# A Nanobody at the Surface of a CutC Homolog

The target is a copper homeostasis protein CutC homolog from Secundilactobacillus, and the chain shown may be only one domain of it. The binder is a nanobody. Every structure and every verdict on binding here is computed; nothing has been measured.

Target: MIKMPLIENATQLPELVGQAGLRHLLITDNLTNGGTTVSKGVMAESIRYAHENGASLDFVIRPRIGQAQYTDTELKIMEADILEAQQLGADGVVMSALGPDNTLDTDGLNNLIAAAGGMTLSFNHDLDTLTETDQTAALDWLAAAGFDRVLTTNFDHLSDRIKLAQDKGLSLVPISSSTSATETLVASAALNYVIEIQK

Starting design: QVQLQESGGGLVQAGGSLRLSCAASAAISRFDLVGWYRQAPGKERAAAAAALRDGTGGAADSVKGRFTISRDNAKNTVYLQMNSLKPEDTAVYYCAAINVLDPDDRYWGQGTQVTVSS

Predicted complex (target, then binder):
């Protein structure tokens, strides 16, 4: 089981990578509001620092706070940000895109996936807004599209949902807000990954 | 606020069993996780076992196969069945109720002493 810190910008990166020895991190801006894409400067400097210290970085790609139903312009912004992350050497991206009926925006996602190249693909917790039946169909699509992970903030039926995702070749990754919540989650279920929000 | 009250601790011989109970003053179904932590003398408090809202759960590696957690949402009660007890299981055991996404929305009981004699 791997714990992946989710941090705001690069503020805590030297402490977590250099001193605490953590090797898999996620970076976002506006963490308390749900997370948005960081600046190109943050991407470039944080990737260089992390790679020099044997760590990998995934970046949250989200053009604004709020629901994941994006306009064509917002999808273009996400595509450009993913291309920038890829060119700078990021290890992965976290993204989501939903249609107006709270289903996957598969056309938008195909364009974003193409921009990602060979980076690790994670789908953000926006999948939690779908019904249980629609989530199952979405997991099939995400697995076939080459996603590696799906993030969640919904802990209902977590053990069954982890198994369902694993059977489809995906890792369902819960997001935790504290070390004690992480410890309790790890004790409650067989997890491959956990994301822990750093303050 | 939610109050948690543990019971069932005590002195037991190595190889014995105990069952801890934790009564909650409010519906435990509102918490993502319920669990048992333990703190041995001179050590940090650590998770021993935890259960999700649907009643599925597990135990930490150090006690896996020996400790079993269960929750009865209708009775607002959490249980810890401890079997094959060892002297190193001697600790204060705390019941916990935790919402994963709110670091301030978590509650602890006062603790119950478990002492395992050799």
């Amino acid at each position: 089981m791997i714990k992946m810190p989710l941090i705001e910008n690069a503020t805590q990166l030297p402490e977590l990578v250099g001193q605490a020895g953590l090797r898999h991190l996620l970076i976002t801006d506006n963490l308390t509001n749900g997370g948005t894409t960081v600046s190109k400067g943050v991407m470039a400097e944080s990737i260089r620092y992390a790679h020099e210290n044997g760590a990998s970085l995934d970046f949250v790609i989200r053009p604004r706070i709020g629901q994941a139903q994006y306009t064509d312009t917002e999808l273009k912004i996400m595509e450009a940000d993913i291309l920038e992350a890829q060119q700078l050497g990021a290890d992965g991206v976290v993204m989501s895109a939903l249609g107006p009926d709270n289903t996957l925006d598969t056309d938008g996602l195909n364009n974003l996936i193409a921009a990602a190249g060979g980076m690790t693909l994670s789908f953000n917790h926006d999948l939690d807004t779908l019904t249980e039946t629609d989530q199952t169909a979405a997991l099939d699509w995400l697995a076939a599209a080459g996603f590696d992970r799906v993030l969640t903030t919904n802990f209902d039926h977590l053990s069954d949902r982890i198994k369902l995702a694993q059977d489809k070749g995906l890792s369902l990754v819960p997001i935790s807000s504290s070390t004690s919540a992480t410890e309790t989650l790890v004790a409650s279920a067989a997890l491959n990954y956990v994301i822990e929000i750093q303050k | 606020q939610v109050q948690l009250q543990e019971s069932g601790g005590g002195l037991v011989q190595a190889g014995g069993s105990l069952r801890l109970s934790c009564a909650a003053s409010a519906a435990i179904s509102r918490f993502d996780l319920v669990g048992w932590y333990r703190q041995a003398p001179g050590k940090e408090r650590a998770a021993a076992a935890a259960a999700l809202r649907d009643g599925t759960g597990g135990a930490a590696d150090s006690v896996k196969g020996r400790f079993t957690i269960s929750r009865d949402n209708a009775k607002n009660t959490v249980y810890l069945q401890m079997n094959s007890l060892k002297p190193e299981d001697t600790a204060v055991y705390y019941c916990a109720a935790i919402n994963v996404l709110d670091p301030d929305d978590r509650y602890w009981g006062q603790g119950t002493q478990v002492t395992v004699s050799s």

Residues are numbered sequentially along each chain, not by an antibody scheme. The starting nanobody is modelled against a site built from target helices, the strand residues I175 and S176, and nearby loops. In CDR1, binder L33 rests on target T184 and L185. In CDR2, A50 and L52 meet the helical surface around S188, G58 and A59 pair backbone to backbone with A187, and R53 forms a salt bridge with D156. In CDR3, V100 and L101 lie against F155, while R106 hydrogen-bonds to S180. Framework residue Y37 also bonds to the target, at S180 and T184. This design is the first reference.

Design 1. The mutation L52I changes a CDR2 residue whose side chain packs against target L158 and S188. Binding to the target is what is examined for the L52I variant, and the predicted result is a large loss relative to the reference, which stays in place. The variant's pose is too uncertain for new contacts to be read. Isoleucine is as greasy as leucine but branches closer to the backbone, so shape rather than polarity is the likelier issue.

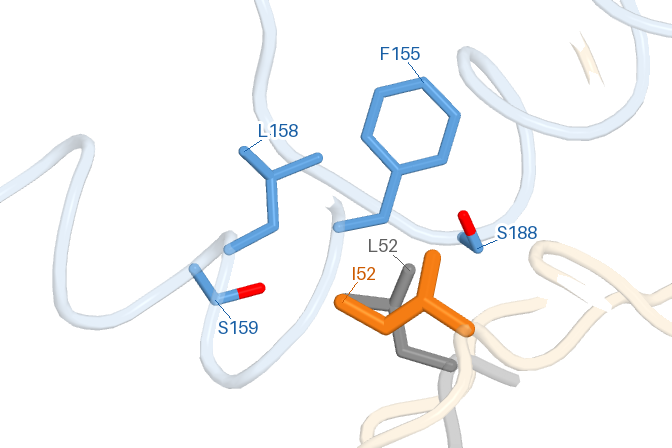
Close-up of L52I near target residues F155, L158, S159 and S188, with the old side chain gray, the new one orange and the target blue. Each close-up shows one of several predicted models, with close polar atoms joined by dashes; a bond that most other predictions lack is treated as absent in the text.

Design 2. Two mutations come together, L33I in CDR1 and V100I in CDR3. L33 packs on T184 and L185; V100 packs on F155, S176 and L185, and its backbone hydrogen-bonds with S177. Looking at L33I with V100I, the predicted binding verdict is strongly unfavorable, and the reference is kept. No reliable placement emerges, so the contacts cannot say which mutation matters more. Both keep the surface greasy, which suggests that hydrophobicity alone does not satisfy this site.

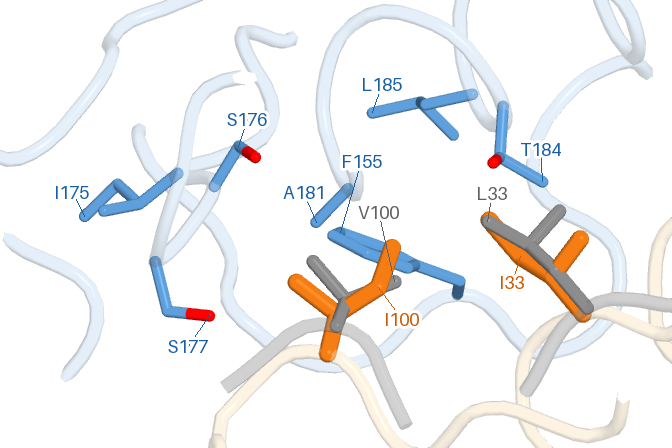
Close-up of V100I and L33I near target residues F155, I175, S176, S177, A181, T184 and L185.

Design 3. L33I appears again, now paired with R53Y in CDR2. L33 covers T184 and L185, and R53 holds its salt bridge with D156. Following L33I and R53Y, predicted binding to the target is greatly reduced, and the reference does not change. The model does not settle on a trustworthy pose. Tyrosine carries no positive charge to answer D156, a plausible part of the loss, though the two mutations are not separated.

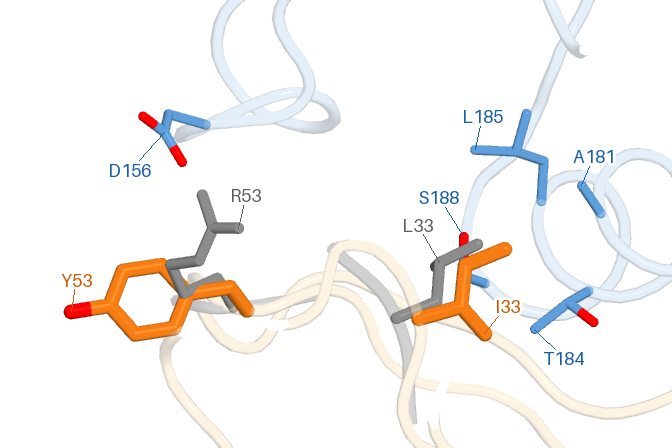
Close-up of L33I and R53Y, laid onto the earlier design's pose, near target residues D156, A181, T184, L185 and S188.

Design 4. L101E replaces a CDR3 leucine that packs on T153 and F155. In this model, L101E appears to leave the binder much worse at binding the target, so the reference stands. The position of the glutamate at the interface is not dependable. A likely reason is that it puts a negative charge where a greasy side chain had covered the aromatic ring of F155.

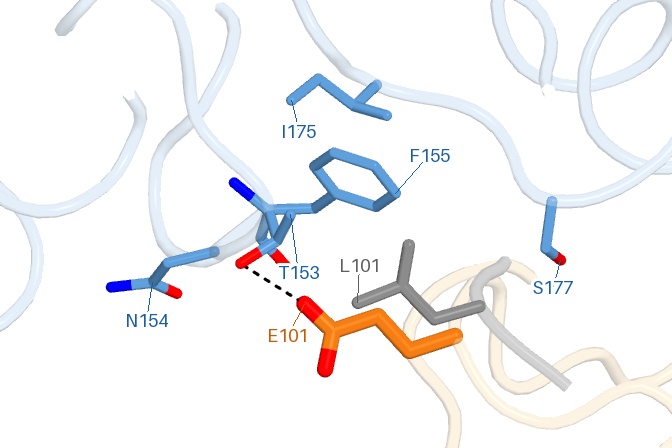
Close-up of L101E near target residues T153, N154, F155, I175 and S177.

Design 5. G58N and V100N are made together. G58, in CDR2, touches the target only through backbone hydrogen bonding with A187. V100 packs on F155, S176 and L185 and bonds to S177 through its backbone. With G58N and V100N in place, predicted binding rises, and this design becomes the reference. N100 still packs on F155, and its side chain now hydrogen-bonds to S177 and to the backbone of I175 and S177; N58 packs on S188. L33 also gains contact with F155 and A181, while A47 loses E183. The polar side chain at 100 probably suits this hydrogen-bonding edge, but the gain belongs to the pair.

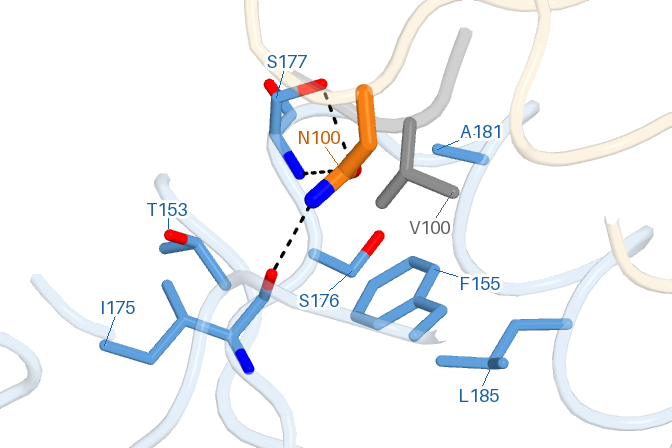
Close-up of V100N near target residues T153, F155, I175, S176, S177, A181 and L185.

Design 6. N58R and N100V are tried together. N58 packs on S188, and N100 makes the hydrogen bonds to I175 and S177 just described. For N58R with N100V, the predicted affinity shows a steep decline from the reference, which remains. The complex is not modelled with confidence. Valine's side chain cannot form the hydrogen bonds that asparagine makes, which may contribute, but arginine at 58 changes at the same time and its share is unknown.

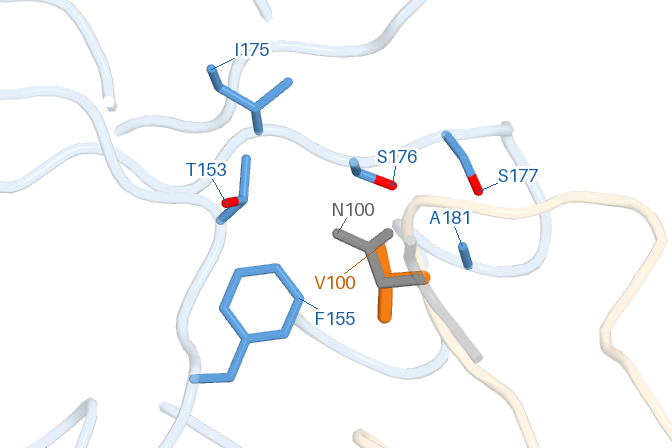
Close-up of N100V near target residues T153, F155, I175, S176, S177 and A181.

Design 7. R106Q alters a CDR3 residue that hydrogen-bonds to S178 and S180 but also sits close to K199, another positive charge. Binding to the target is what is examined for the R106Q variant, and the predicted result is a gain over the reference, so it is carried forward. Q106 stays only lightly in touch with S178 and S180, and neighboring P103 now packs on S177. Relief of the repulsion between like charges is a reasonable explanation.

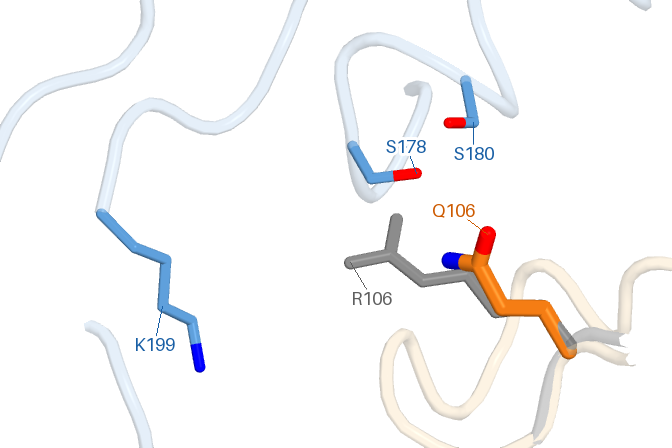
Close-up of R106Q near target residues S178, S180 and K199.

Design 8. L33A trims the CDR1 leucine, which in the reference packs on F155, A181, T184 and L185. Looking at L33A, the predicted binding verdict is strongly unfavorable, and the reference is retained. No firm pose is available for the variant. Alanine is much smaller and probably leaves this greasy patch poorly filled.

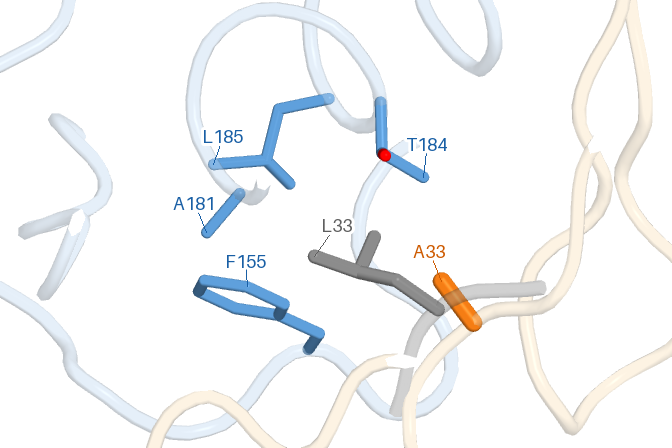
Close-up of L33A near target residues F155, A181, T184 and L185.

Design 9. D54G and G57V both fall in CDR2. D54 packs on H157 and hydrogen-bonds to its backbone; G57 merely approaches S188. Following D54G and G57V, predicted binding to the target is greatly reduced, and the reference holds. The new contacts cannot be trusted. Glycine has no side chain with which to replace the aspartate's bond, a likely contributor, but the effect of valine at 57 is not isolated.

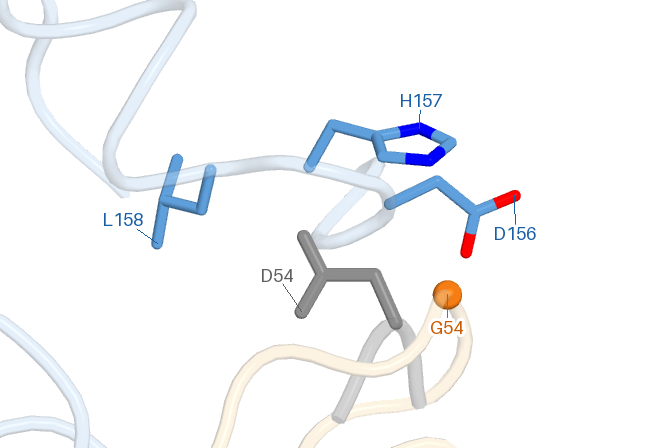
Close-up of D54G near target residues D156, H157 and L158.

Design 10. P103I changes a CDR3 proline that packs on S177. In this model, P103I appears to leave the binder worse at binding the target, and the reference is unchanged. I103 leans on S178 and K199 instead of S177. One possibility is that a greasy side chain gains little beside the charged K199.

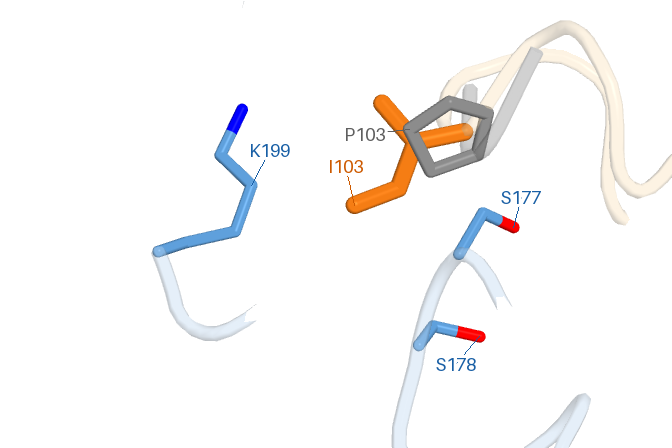
Close-up of P103I near target residues S177, S178 and K199.

Design 11. N99M replaces a CDR3 asparagine that has only slight contact with S177. With N99M in place, predicted binding falls sharply, so the reference stays. M99 has the same slight contact, and L101 even gains packing on T153. The contacts do not explain the size of this loss.

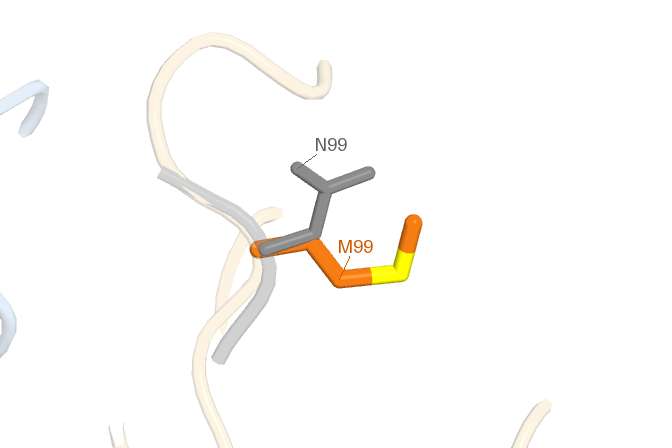
Close-up of N99M, with no target residue close enough to be drawn.

Design 12. R53K and N58F are combined in CDR2. R53 forms the salt bridge with D156, and N58 packs on S188. For R53K with N58F, the predicted affinity shows a large decline from the reference, which is kept. K53 comes near D156 without a clear salt bridge. F58 still packs on S188, but A50 loses A187 and S188, and L52 loses S188. The weakened charge pairing may matter, as may the bulky ring at 58; the design cannot divide the blame.

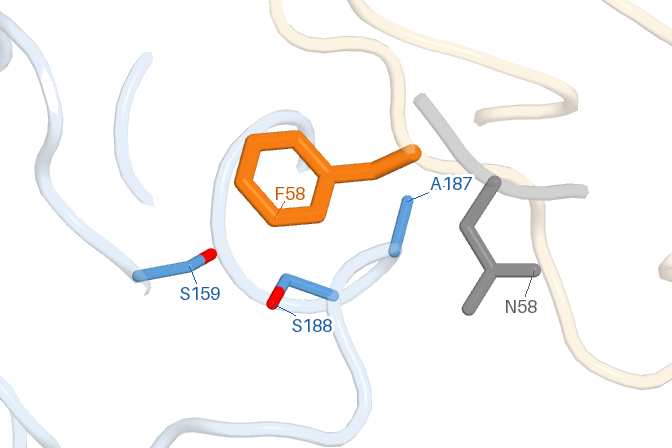
Close-up of N58F near target residues S159, A187 and S188.

Design 13. A51N and R53Y are made together. A51 lies at the edge of contact with S188, while R53 pairs with D156. Binding to the target is what is examined for the A51N and R53Y variant, and the predicted result is a large loss relative to the reference, which continues unchanged. The modelled pose is unreliable. As before, tyrosine cannot replace arginine's charge opposite D156, though A51N may also contribute.

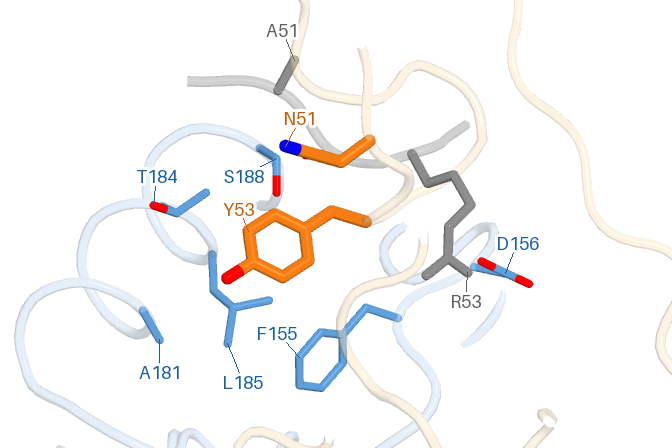
Close-up of R53Y and A51N near target residues F155, D156, A181, T184, L185 and S188.

Design 14. G57S and N58R change adjacent CDR2 residues. G57 only skims S188, and N58 packs on it. Looking at G57S with N58R, the predicted binding verdict is favorable, and this design becomes the reference. R58 packs on S188 and A189, and its side chain hydrogen-bonds to the backbone of V186 and A189; S57 still only skims S188. Arginine's long, polar side chain plausibly accounts for the new bonds, but the mutations are not tested apart.

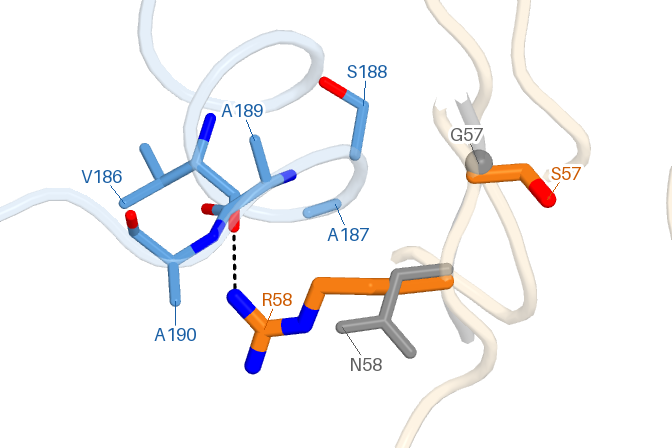
Close-up of N58R and G57S near target residues V186, A187, S188, A189 and A190.

Design 15. N100V is now made alone. N100 packs on F155 and S176, and its side chain hydrogen-bonds to S177 and to the backbone of I175 and S177. Following N100V, predicted binding to the target is greatly reduced, and the reference is not replaced. V100 keeps the packing and the backbone bonding to S177 but loses the side-chain hydrogen bonds, the likeliest cause. L33 also loses F155 and A181.

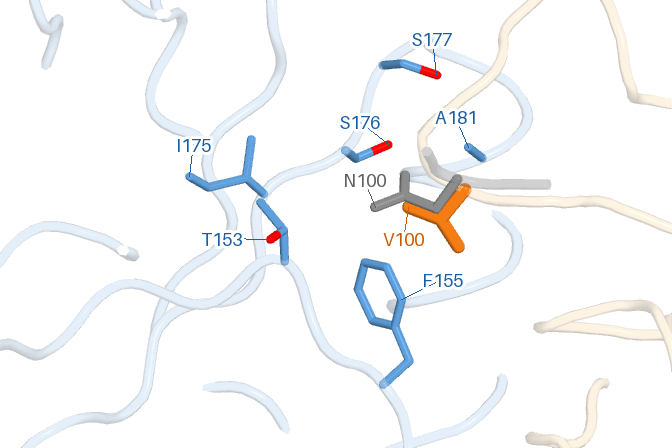
Close-up of N100V near target residues T153, F155, I175, S176, S177 and A181.

The overall best is therefore design 14, which differs from the start by G57S, G58R, V100N and R106Q. It is predicted to bind far better than the starting nanobody, and its modelled interface is confident.

Final design: QVQLQESGGGLVQAGGSLRLSCAASAAISRFDLVGWYRQAPGKERAAAAAALRDGTSRAADSVKGRFTISRDNAKNTVYLQMNSLKPEDTAVYYCAAINNLDPDDQYWGQGTQVTVSS

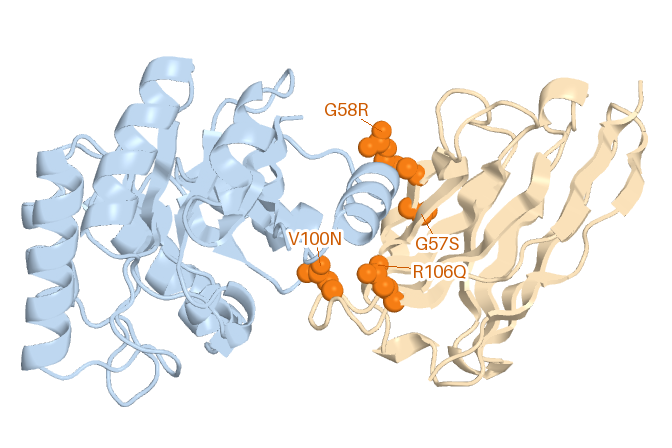
The whole final complex, with the target pale blue, the binder pale orange and the side chains that differ from the start shown as orange spheres.

What this target wants from a binder, as far as the predictions favor anything, is a greasy core edged with well-placed polar groups. Leucine is favored at 33, against F155, A181, T184 and L185: alanine alone is costly there, and isoleucine fails in both pairings. Leucine is also favored at 52, where even isoleucine fails, and at 101, where glutamate does. At 100, asparagine is favored beside I175 and S177, with its value over valine shown most directly by the single reversal.

Around the rim, arginine at 53 is the best partner seen for D156; lysine and tyrosine accompany losses, though always alongside another mutation. Aspartate at 54 is worth keeping for H157, with the same caution. Arginine at 58 does well beside serine at 57 but not when valine returns at 100, so its benefit depends on context or company. Near K199, the predictions favor neutral glutamine over arginine at 106, and proline over isoleucine at 103. Asparagine at 99 is best left alone, for reasons the contacts do not reveal. Above all, avoid trimming or reshaping the leucines, placing negative charge against F155, and giving up the side-chain hydrogen bonds at 100.